The target is a transcriptional regulator with an XRE-family HTH domain, from Micrococcaceae: MRLKSAETMRALMRQENLSIGALATDAKCSKGFISHLLAGRRTSCTAGLAARICQVLGVPLTVLFEMARPVDPDALTRLRKLNRLPHREPR

The starting binder is a nanobody of 121 residues: QVQLVESGGGLVQAGGSLRLSCAASGFTSDDPTFHWYRQAPGKEREWVAAILASRSGTHYADSVKGRFTISRDNAKNTVYLQMNSLKPEDTAVYYCNVSFLDESGLLEQYWGQGTQVTVSA

This is the structural model for those sequences.
């Protein structure tokens, strides 16, 4: 997963009054990782970490992240499972 | 078993208001996030609003900002969507969603069956 916009992520962190350290604690990752993601020094993360960051910030995965490799069917399948409607609803 | 039950949908004239409710039960997380989504006929599902357990965290899609308000009661198990200044393009099935991290840090999500909102010109 690739972060779409560090500015959007910073804006959400400000709105939630979350420091880099607090976000890292709640998302179960290092402060250094969050700092590098915001600075653009890291361009991608696992789908699991992306989901945890979005959960802590209170937005759907697709607000902050896109697939790092748009043609990877396994990553697309995992993303759909994380955001899927109930089985009786269209995906 | 997690259950989400939406209610409060119906038919309303443009410019009118509706209040949707989502009653949630059967999960044990102390830090859930509730969402409203909607899906109009022939369109992809669209995220509408979110409320975090922290009660100060609310987020809205740009298409509904200033018109819709998400809230929850002190019991933490019922979420509301107050919809004002309704437009025909707000016509959709509205779904409640709850998400939380389990003790292993894996994301869990659950969906209601939806409630129909129809806004006539």
């Amino acid at each position: 997963m690739r972060l779409k916009s560090a500015e959007t992520m910073r804006a959400l962190m400000r709105q939630e009054n979350l420091s880099i350290g607090a976000l890292a604690t709640d998302a179960k990752c290092s402060k250094g990782f969050i700092s590098h993601l915001l600075a653009g020094r890291r361009t991608s993360c696992t789908a699991g970490l992306a989901a945890r960051i979005c959960q802590v910030l209170g937005v759907p995965l697709t607000v902050l992240f896109e697939m790092a490799r748009p043609v990877d069917p396994d990553a697309l399948t995992r993303l759909r499972k994380l955001n899927r409607l109930p089985h009786r609803e269209p995906r | 078993q997690v259950q989400l039950v939406e209610s409060g949908g119906g038919l309303v004239q443009a410019g009118g208001s509706l209040r949707l409710s989502c009653a949630a039960s059967g999960f044990t997380s102390d830090d859930p996030t509730f969402h409203w989504y909607r899906q109009a006929p022939g369109k992809e599902r669209e995220w509408v609003a979110a409320i975090l357990a922290s009660r100060s965290g609310t987020h809205y899609a740009d298409s509904v900002k200033g018109r819709f308000t998400i809230s929850r009661d002190n019991a933490k198990n019922t979420v509301y969507l107050q919809m004002n200044s309704l437009k025909p393009e707000d016509t959709a099935v509205y779904y409640c969603n709850v998400s939380f991290l389990d003790e292993s840090g894996l994301l869990e999500q659950y969906w209601g069956q939806g409630t129909q909102v129809t806004v006539s010109a």

The site combines the target's helical residues Leu12, Gln15, Glu16, Asp26, Ala51, Arg52, Gln55, Val56, Leu57 and Val63 with loop residues Lys28, Gly58, Val59 and Pro60. Both chains are numbered sequentially, with no antibody scheme. All structures and binding effects here, however plausible, are computed rather than measured. Each design is built from and compared with the best so far, called the reference, and every mutation is in the binder.

What does T33V+G105M+L106T do to the starting nanobody? Thr33 in CDR1 hydrogen-bonds to the target's Gln55 and rests against Gly58. In CDR3, Gly105 grazes the target's Lys28 and Arg52, while Leu106 has no lasting contact. The design is predicted to diminish binding sharply, and no reliable binding arrangement emerges. Valine lacks threonine's hydroxyl and cannot keep that hydrogen bond, but any of the three mutations could be responsible.

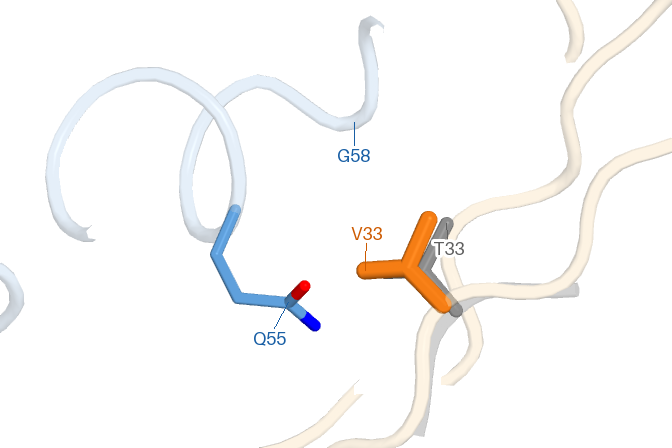
T33V overlaid on the reference pose near the target's Gln55 and Gly58, with the old side chain gray, the new one orange and target residues blue. Here and below, any dashes link polar atoms that lie close in one sampled model; the discussion ignores those that don't recur across predictions.

How does L52F+G105M fare? Leu52 in CDR2 lies against the target's Gly58, and Gly105 again only brushes Lys28 and Arg52. The pair is predicted to diminish binding greatly, leaving the nanobody's position uncertain. Both mutations add bulk, so crowding is possible, though this design cannot say where.

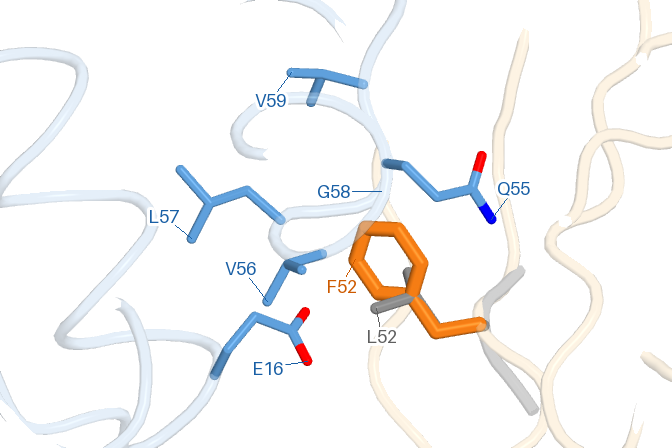
L52F overlaid on the reference pose, with the target's Glu16 and Gln55 through Val59.

What about D31Y+G57H+F100N, one mutation in each CDR? Asp31 and Phe100 skim the target's Gln55, and Gly57 skims its Glu16. Together they are predicted to diminish binding severely, with no dependable model of the complex. Such faint contacts don't explain the loss, which may instead involve loop shape.

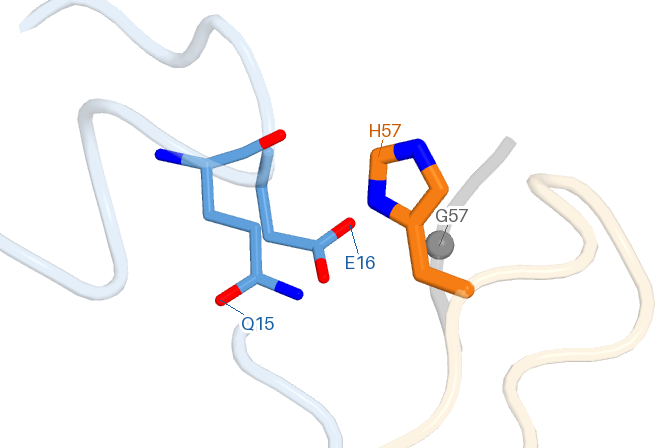
G57H beside the target's Gln15 and Glu16.

What happens with S104R+L106T+E108V, all in CDR3? Ser104 just reaches the target's Lys28, and neither Leu106 nor Glu108 holds a contact. This design is predicted to boost binding and becomes the reference. Arg104 still only grazes Lys28, and the other two remain unengaged, so the contacts offer no explanation. The loop's shape or more positive charge might matter.

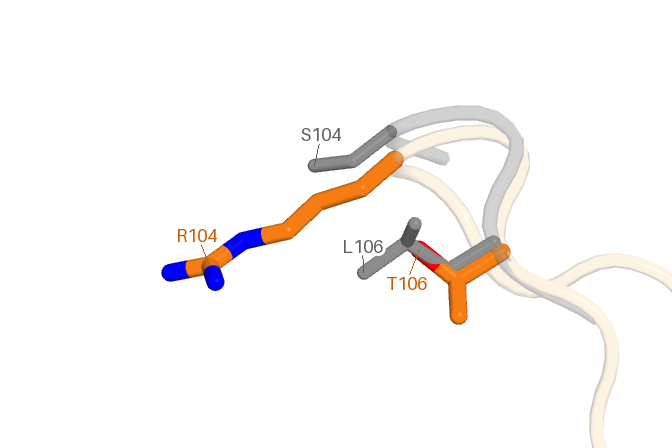
S104R and L106T, with no target residue close enough to draw.

How does this reference respond to L52F+F100L? The binder's Leu52 now meets both Glu16 and Gly58 of the target, while Phe100 makes glancing contact with Gln55. A steep drop in binding is predicted, and the complex cannot be modelled with confidence. The rigid ring at 52 may fit poorly here, or the loop may miss Phe100.

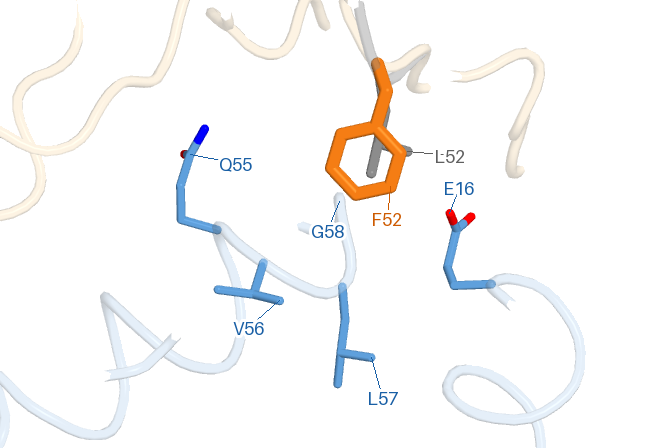
L52F overlaid on the reference pose, with the target's Glu16 and Gln55 through Gly58.

What does D31G do alone? Asp31 in CDR1 has only a marginal contact with the target's Gln55. Its replacement is predicted to diminish binding drastically, with no convincing placement of the nanobody. The contact seems too slight to account for this. Since the design with tyrosine here also fared badly, aspartate may help organize CDR1.

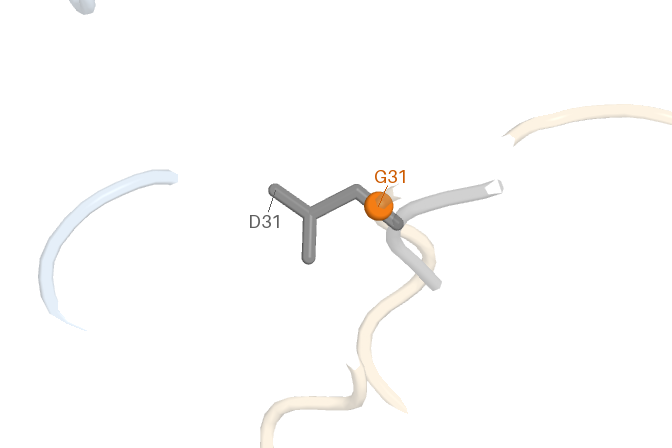
D31G, with no target residue close enough to draw.

And G105M alone? Gly105 has no side chain and sits just within reach of the target's Lys28 and Arg52. The mutation is predicted to boost binding, and it joins the reference. The nanobody shifts, and Met105 settles against both residues. Lysine and arginine carry their charges on long hydrocarbon stems, which probably suit a flexible, nonpolar neighbor. The two earlier designs with Met105 had different partners and a different CDR3, either of which could have hidden its benefit.

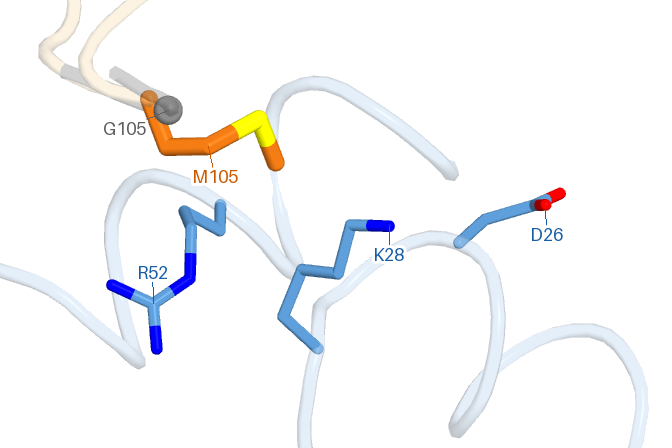
G105M with the target's Asp26, Lys28 and Arg52.

What is the effect of L52F as a single mutation? The binder's Leu52 still lies against the target's Glu16 and Gly58. The swap is predicted to diminish binding heavily, and no trustworthy pose results. With these neighbors, phenylalanine is enough to cause the loss, perhaps because they leave its ring too little room.

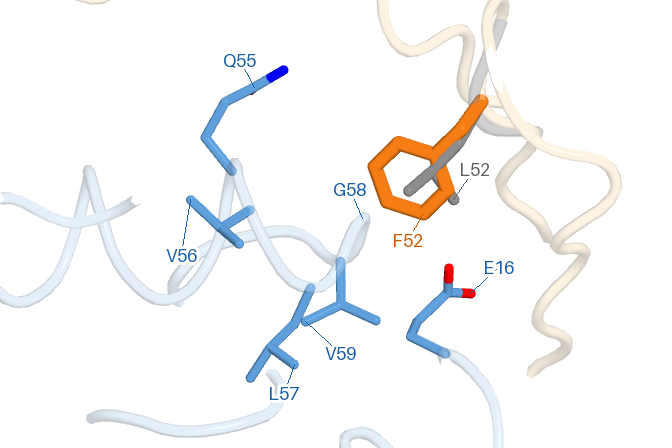
L52F overlaid on the reference pose, with the target's Glu16 and Gln55 through Val59.

Where does T33V+L52H+T106G lead? Thr33 bonds to the target's Gln55 and touches Gly58, Leu52 contacts Glu16 and Gly58, and Thr106 stays clear. The combination is predicted to diminish binding. Val33 touches Gln55 and Gly58 without the hydrogen bond. His52 contacts Gly58 and bonds to the target's backbone at Gln55 and Val56, while Gly106 is unengaged. The binder's His35 gains the target's Pro60, but Met105 loses Lys28 and Arg52. The losses may outweigh the new bonds.

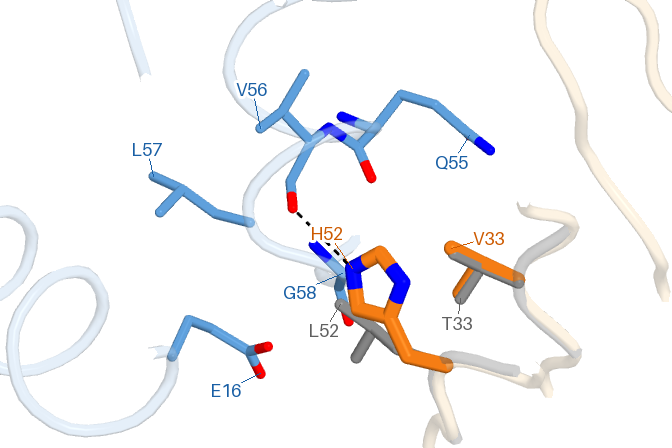
L52H and T33V, with the old binder overlaid on the new pose, near the target's Glu16 and Gln55 through Gly58.

What comes of G57S+E103S? Gly57 in CDR2 brushes the target's Glu16, and Glu103 in CDR3 has no persistent contact. The pair is predicted to boost binding and is carried forward. Ser57 hydrogen-bonds to Glu16, while Ser103 remains free. A small hydroxyl donor suits a carboxylate and is the likeliest reason, though removing the charge at 103 may contribute.

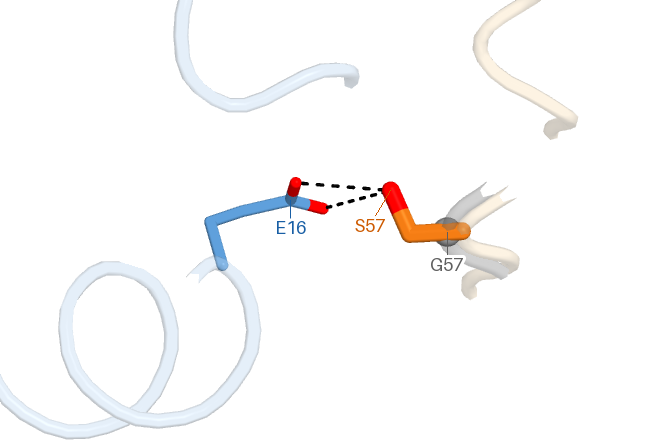
G57S beside the target's Glu16.

What if the reference takes T33I+S57R+S99D? Thr33 bonds to the target's Gln55 and touches Gly58, and Ser57 bonds to Glu16. Ser99 in CDR3 holds Gln55 with two hydrogen bonds, one involving backbone. Predicted binding falls sharply, and the nanobody finds no clear position. Arginine could in principle pair with Glu16, but three larger side chains replace three hydroxyl-bearing ones, which may disrupt the close polar fit.

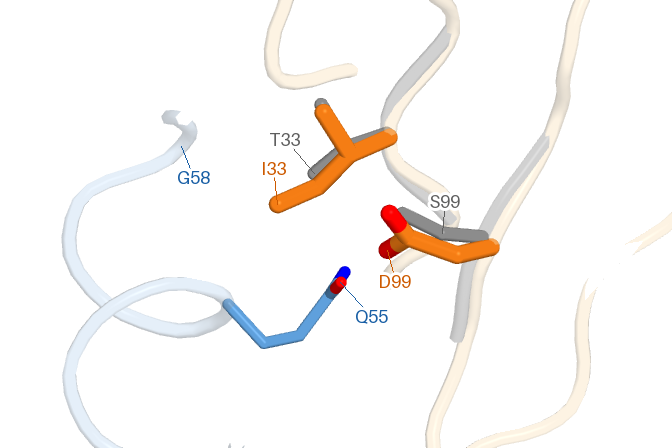
T33I and S99D overlaid on the reference pose, near the target's Gln55 and Gly58.

How does L52H+F100W+M105G compare? Leu52 rests on the target's Gly58, Phe100 skims Gln55, and Met105 leans against Lys28 and Arg52. This design is predicted to diminish binding greatly. His52 only grazes the target's Gln55 and Val56, Trp100 does the same at Gln55, and Gly105 hardly reaches methionine's former partners. The binder's Arg55 gains contact with Glu16, but its His35 loses Val59, and its His59 loses Leu12 and a hydrogen bond to Gln15. Giving up Met105 probably contributes, although CDR2 loosens too.

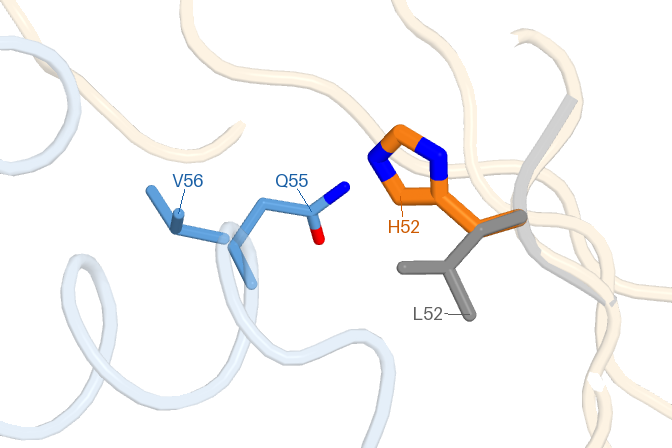
L52H, with the old binder overlaid on the new pose, near the target's Gln55 and Val56.

What about L52W+S57N+H59D, all in CDR2? Leu52 touches the target's Gly58, and Ser57 bonds to Glu16. His59 nestles among the target's Leu12, Gln15, Glu16, Gly58 and Val59, hydrogen-bonding to Gln15, Glu16 and the Leu57 backbone. A large loss of binding is predicted, with no credible complex. Aspartate would remove a well-connected ring and put negative charge beside Glu16, though the other mutations may share the blame.

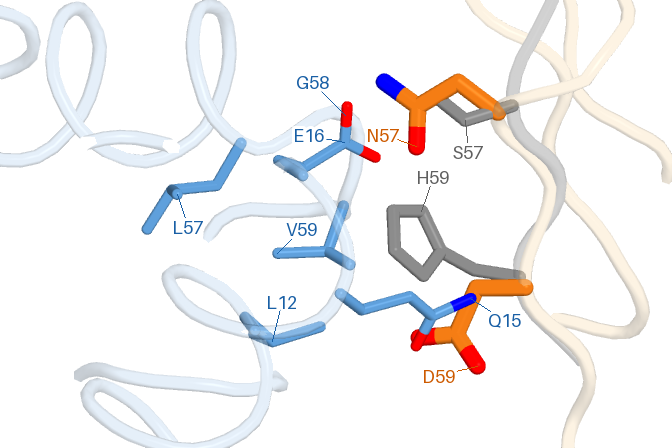
H59D and S57N overlaid on the reference pose, with the target's Leu12, Gln15, Glu16 and Leu57 through Val59.

What does L52F+S99R+L107A bring? Leu52 contacts the target's Gly58, Ser99 bonds twice to Gln55, and Leu107 in CDR3 covers Ala51 and Gln55. The trio is predicted to diminish binding severely, leaving the pose unresolved. Arginine may be too long for serine's place, alanine offers less nonpolar surface than leucine, and Phe52 has already proved costly alone.

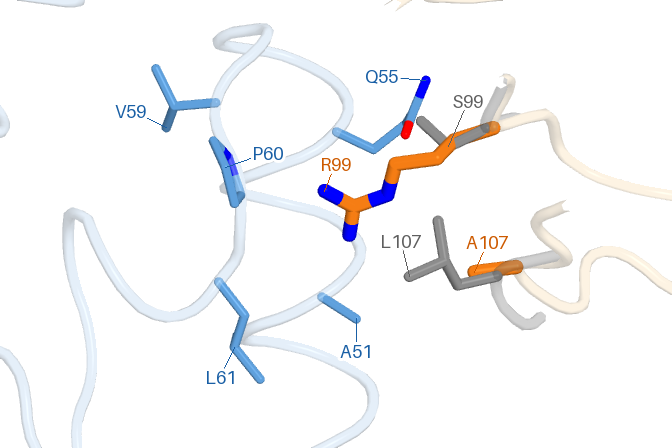
S99R and L107A overlaid on the reference pose, with the target's Ala51, Gln55, Val59, Pro60 and Leu61.

How does T33V+L52F+S56G turn out? Thr33 bonds to the target's Gln55, both Thr33 and Leu52 touch Gly58, and Ser56 in CDR2 has no stable contact. The design is predicted to boost binding and becomes the reference. Val33 keeps Gly58 but gives up the hydrogen bond, while Phe52 spreads across the target's Glu16, Leu57 and Gly58. Gly56 stays unengaged. Why is the ring tolerated here? Glycine may let CDR2 adjust, or valine may be a better neighbor, but no design separates these possibilities.

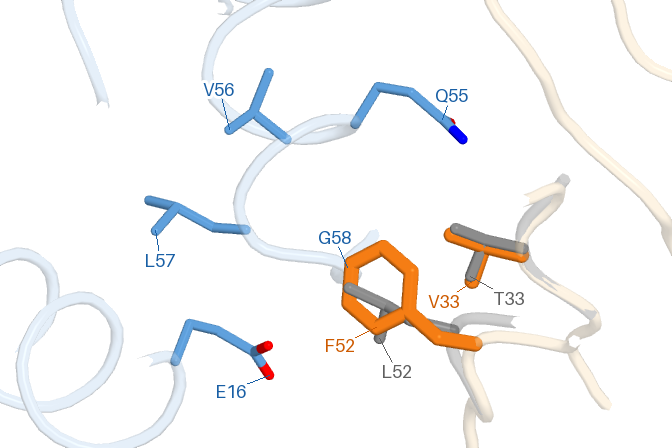
L52F and T33V with the target's Glu16 and Gln55 through Gly58.

Does D30S make a difference? Asp30 in CDR1 has no regular contact with the target. The mutation is predicted to leave binding about the same, so the reference stands. Ser30 is equally unengaged, suggesting that this aspartate matters less than its neighbor Asp31.

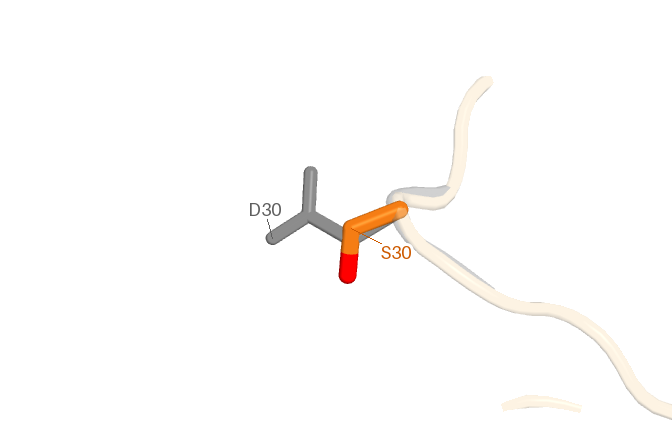
D30S, with the old binder overlaid on the new pose and no target residue close enough to draw.

The best design overall carries T33V+L52F+S56G+G57S+E103S+S104R+G105M+L106T+E108V. It has a confidently modelled interface and is predicted to bind far better than the start: QVQLVESGGGLVQAGGSLRLSCAASGFTSDDPVFHWYRQAPGKEREWVAAIFASRGSTHYADSVKGRFTISRDNAKNTVYLQMNSLKPEDTAVYYCNVSFLDSRMTLVQYWGQGTQVTVSA

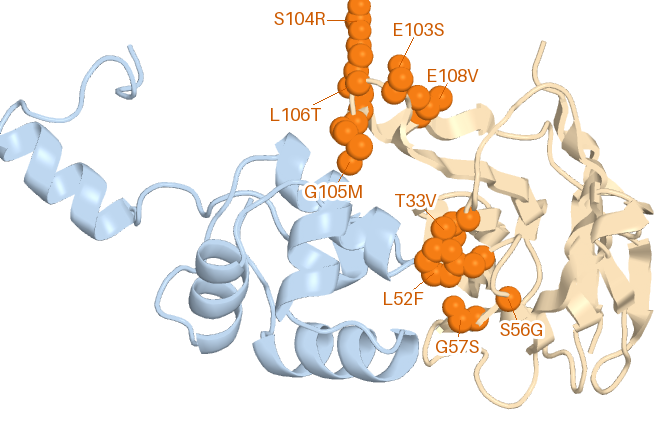
The final complex, with the target pale blue, the binder pale orange and side chains that differ from the start as orange spheres.

What does this target want from a binder? Around its Gln15 and Glu16, the predictions favor hydrogen-bonding and positively charged partners. The binder's His59 bonds to both, the backbone of Thr58 bonds to Gln15, and Ser57 bonds to Glu16. The binder's Arg55 adds a salt bridge to Glu16 and a hydrogen bond to the target's Val56 backbone. The target's Gln55 is best served by the small, polar Ser99, flanked by Leu101 and Leu107.

Elsewhere the predictions favor close, largely nonpolar contact: Val33 and Phe52 over the target's Gly58, His35 against Val59, framework Trp47 against Pro60 and Val63, and a long, flexible Met105 along Lys28 and Arg52. Phe52 is favored only in the design that also has Val33 and Gly56.

The predictions argue against adding that ring alone, or replacing Asp31 with glycine. Less certainly, since these mutations came in groups, they discourage an acid at binder position 59, charged residues at 99, shrinking Met105 or Leu107, and replacing Phe100. Residues with little target contact can still matter, so a mutation is best judged together with the loop around it.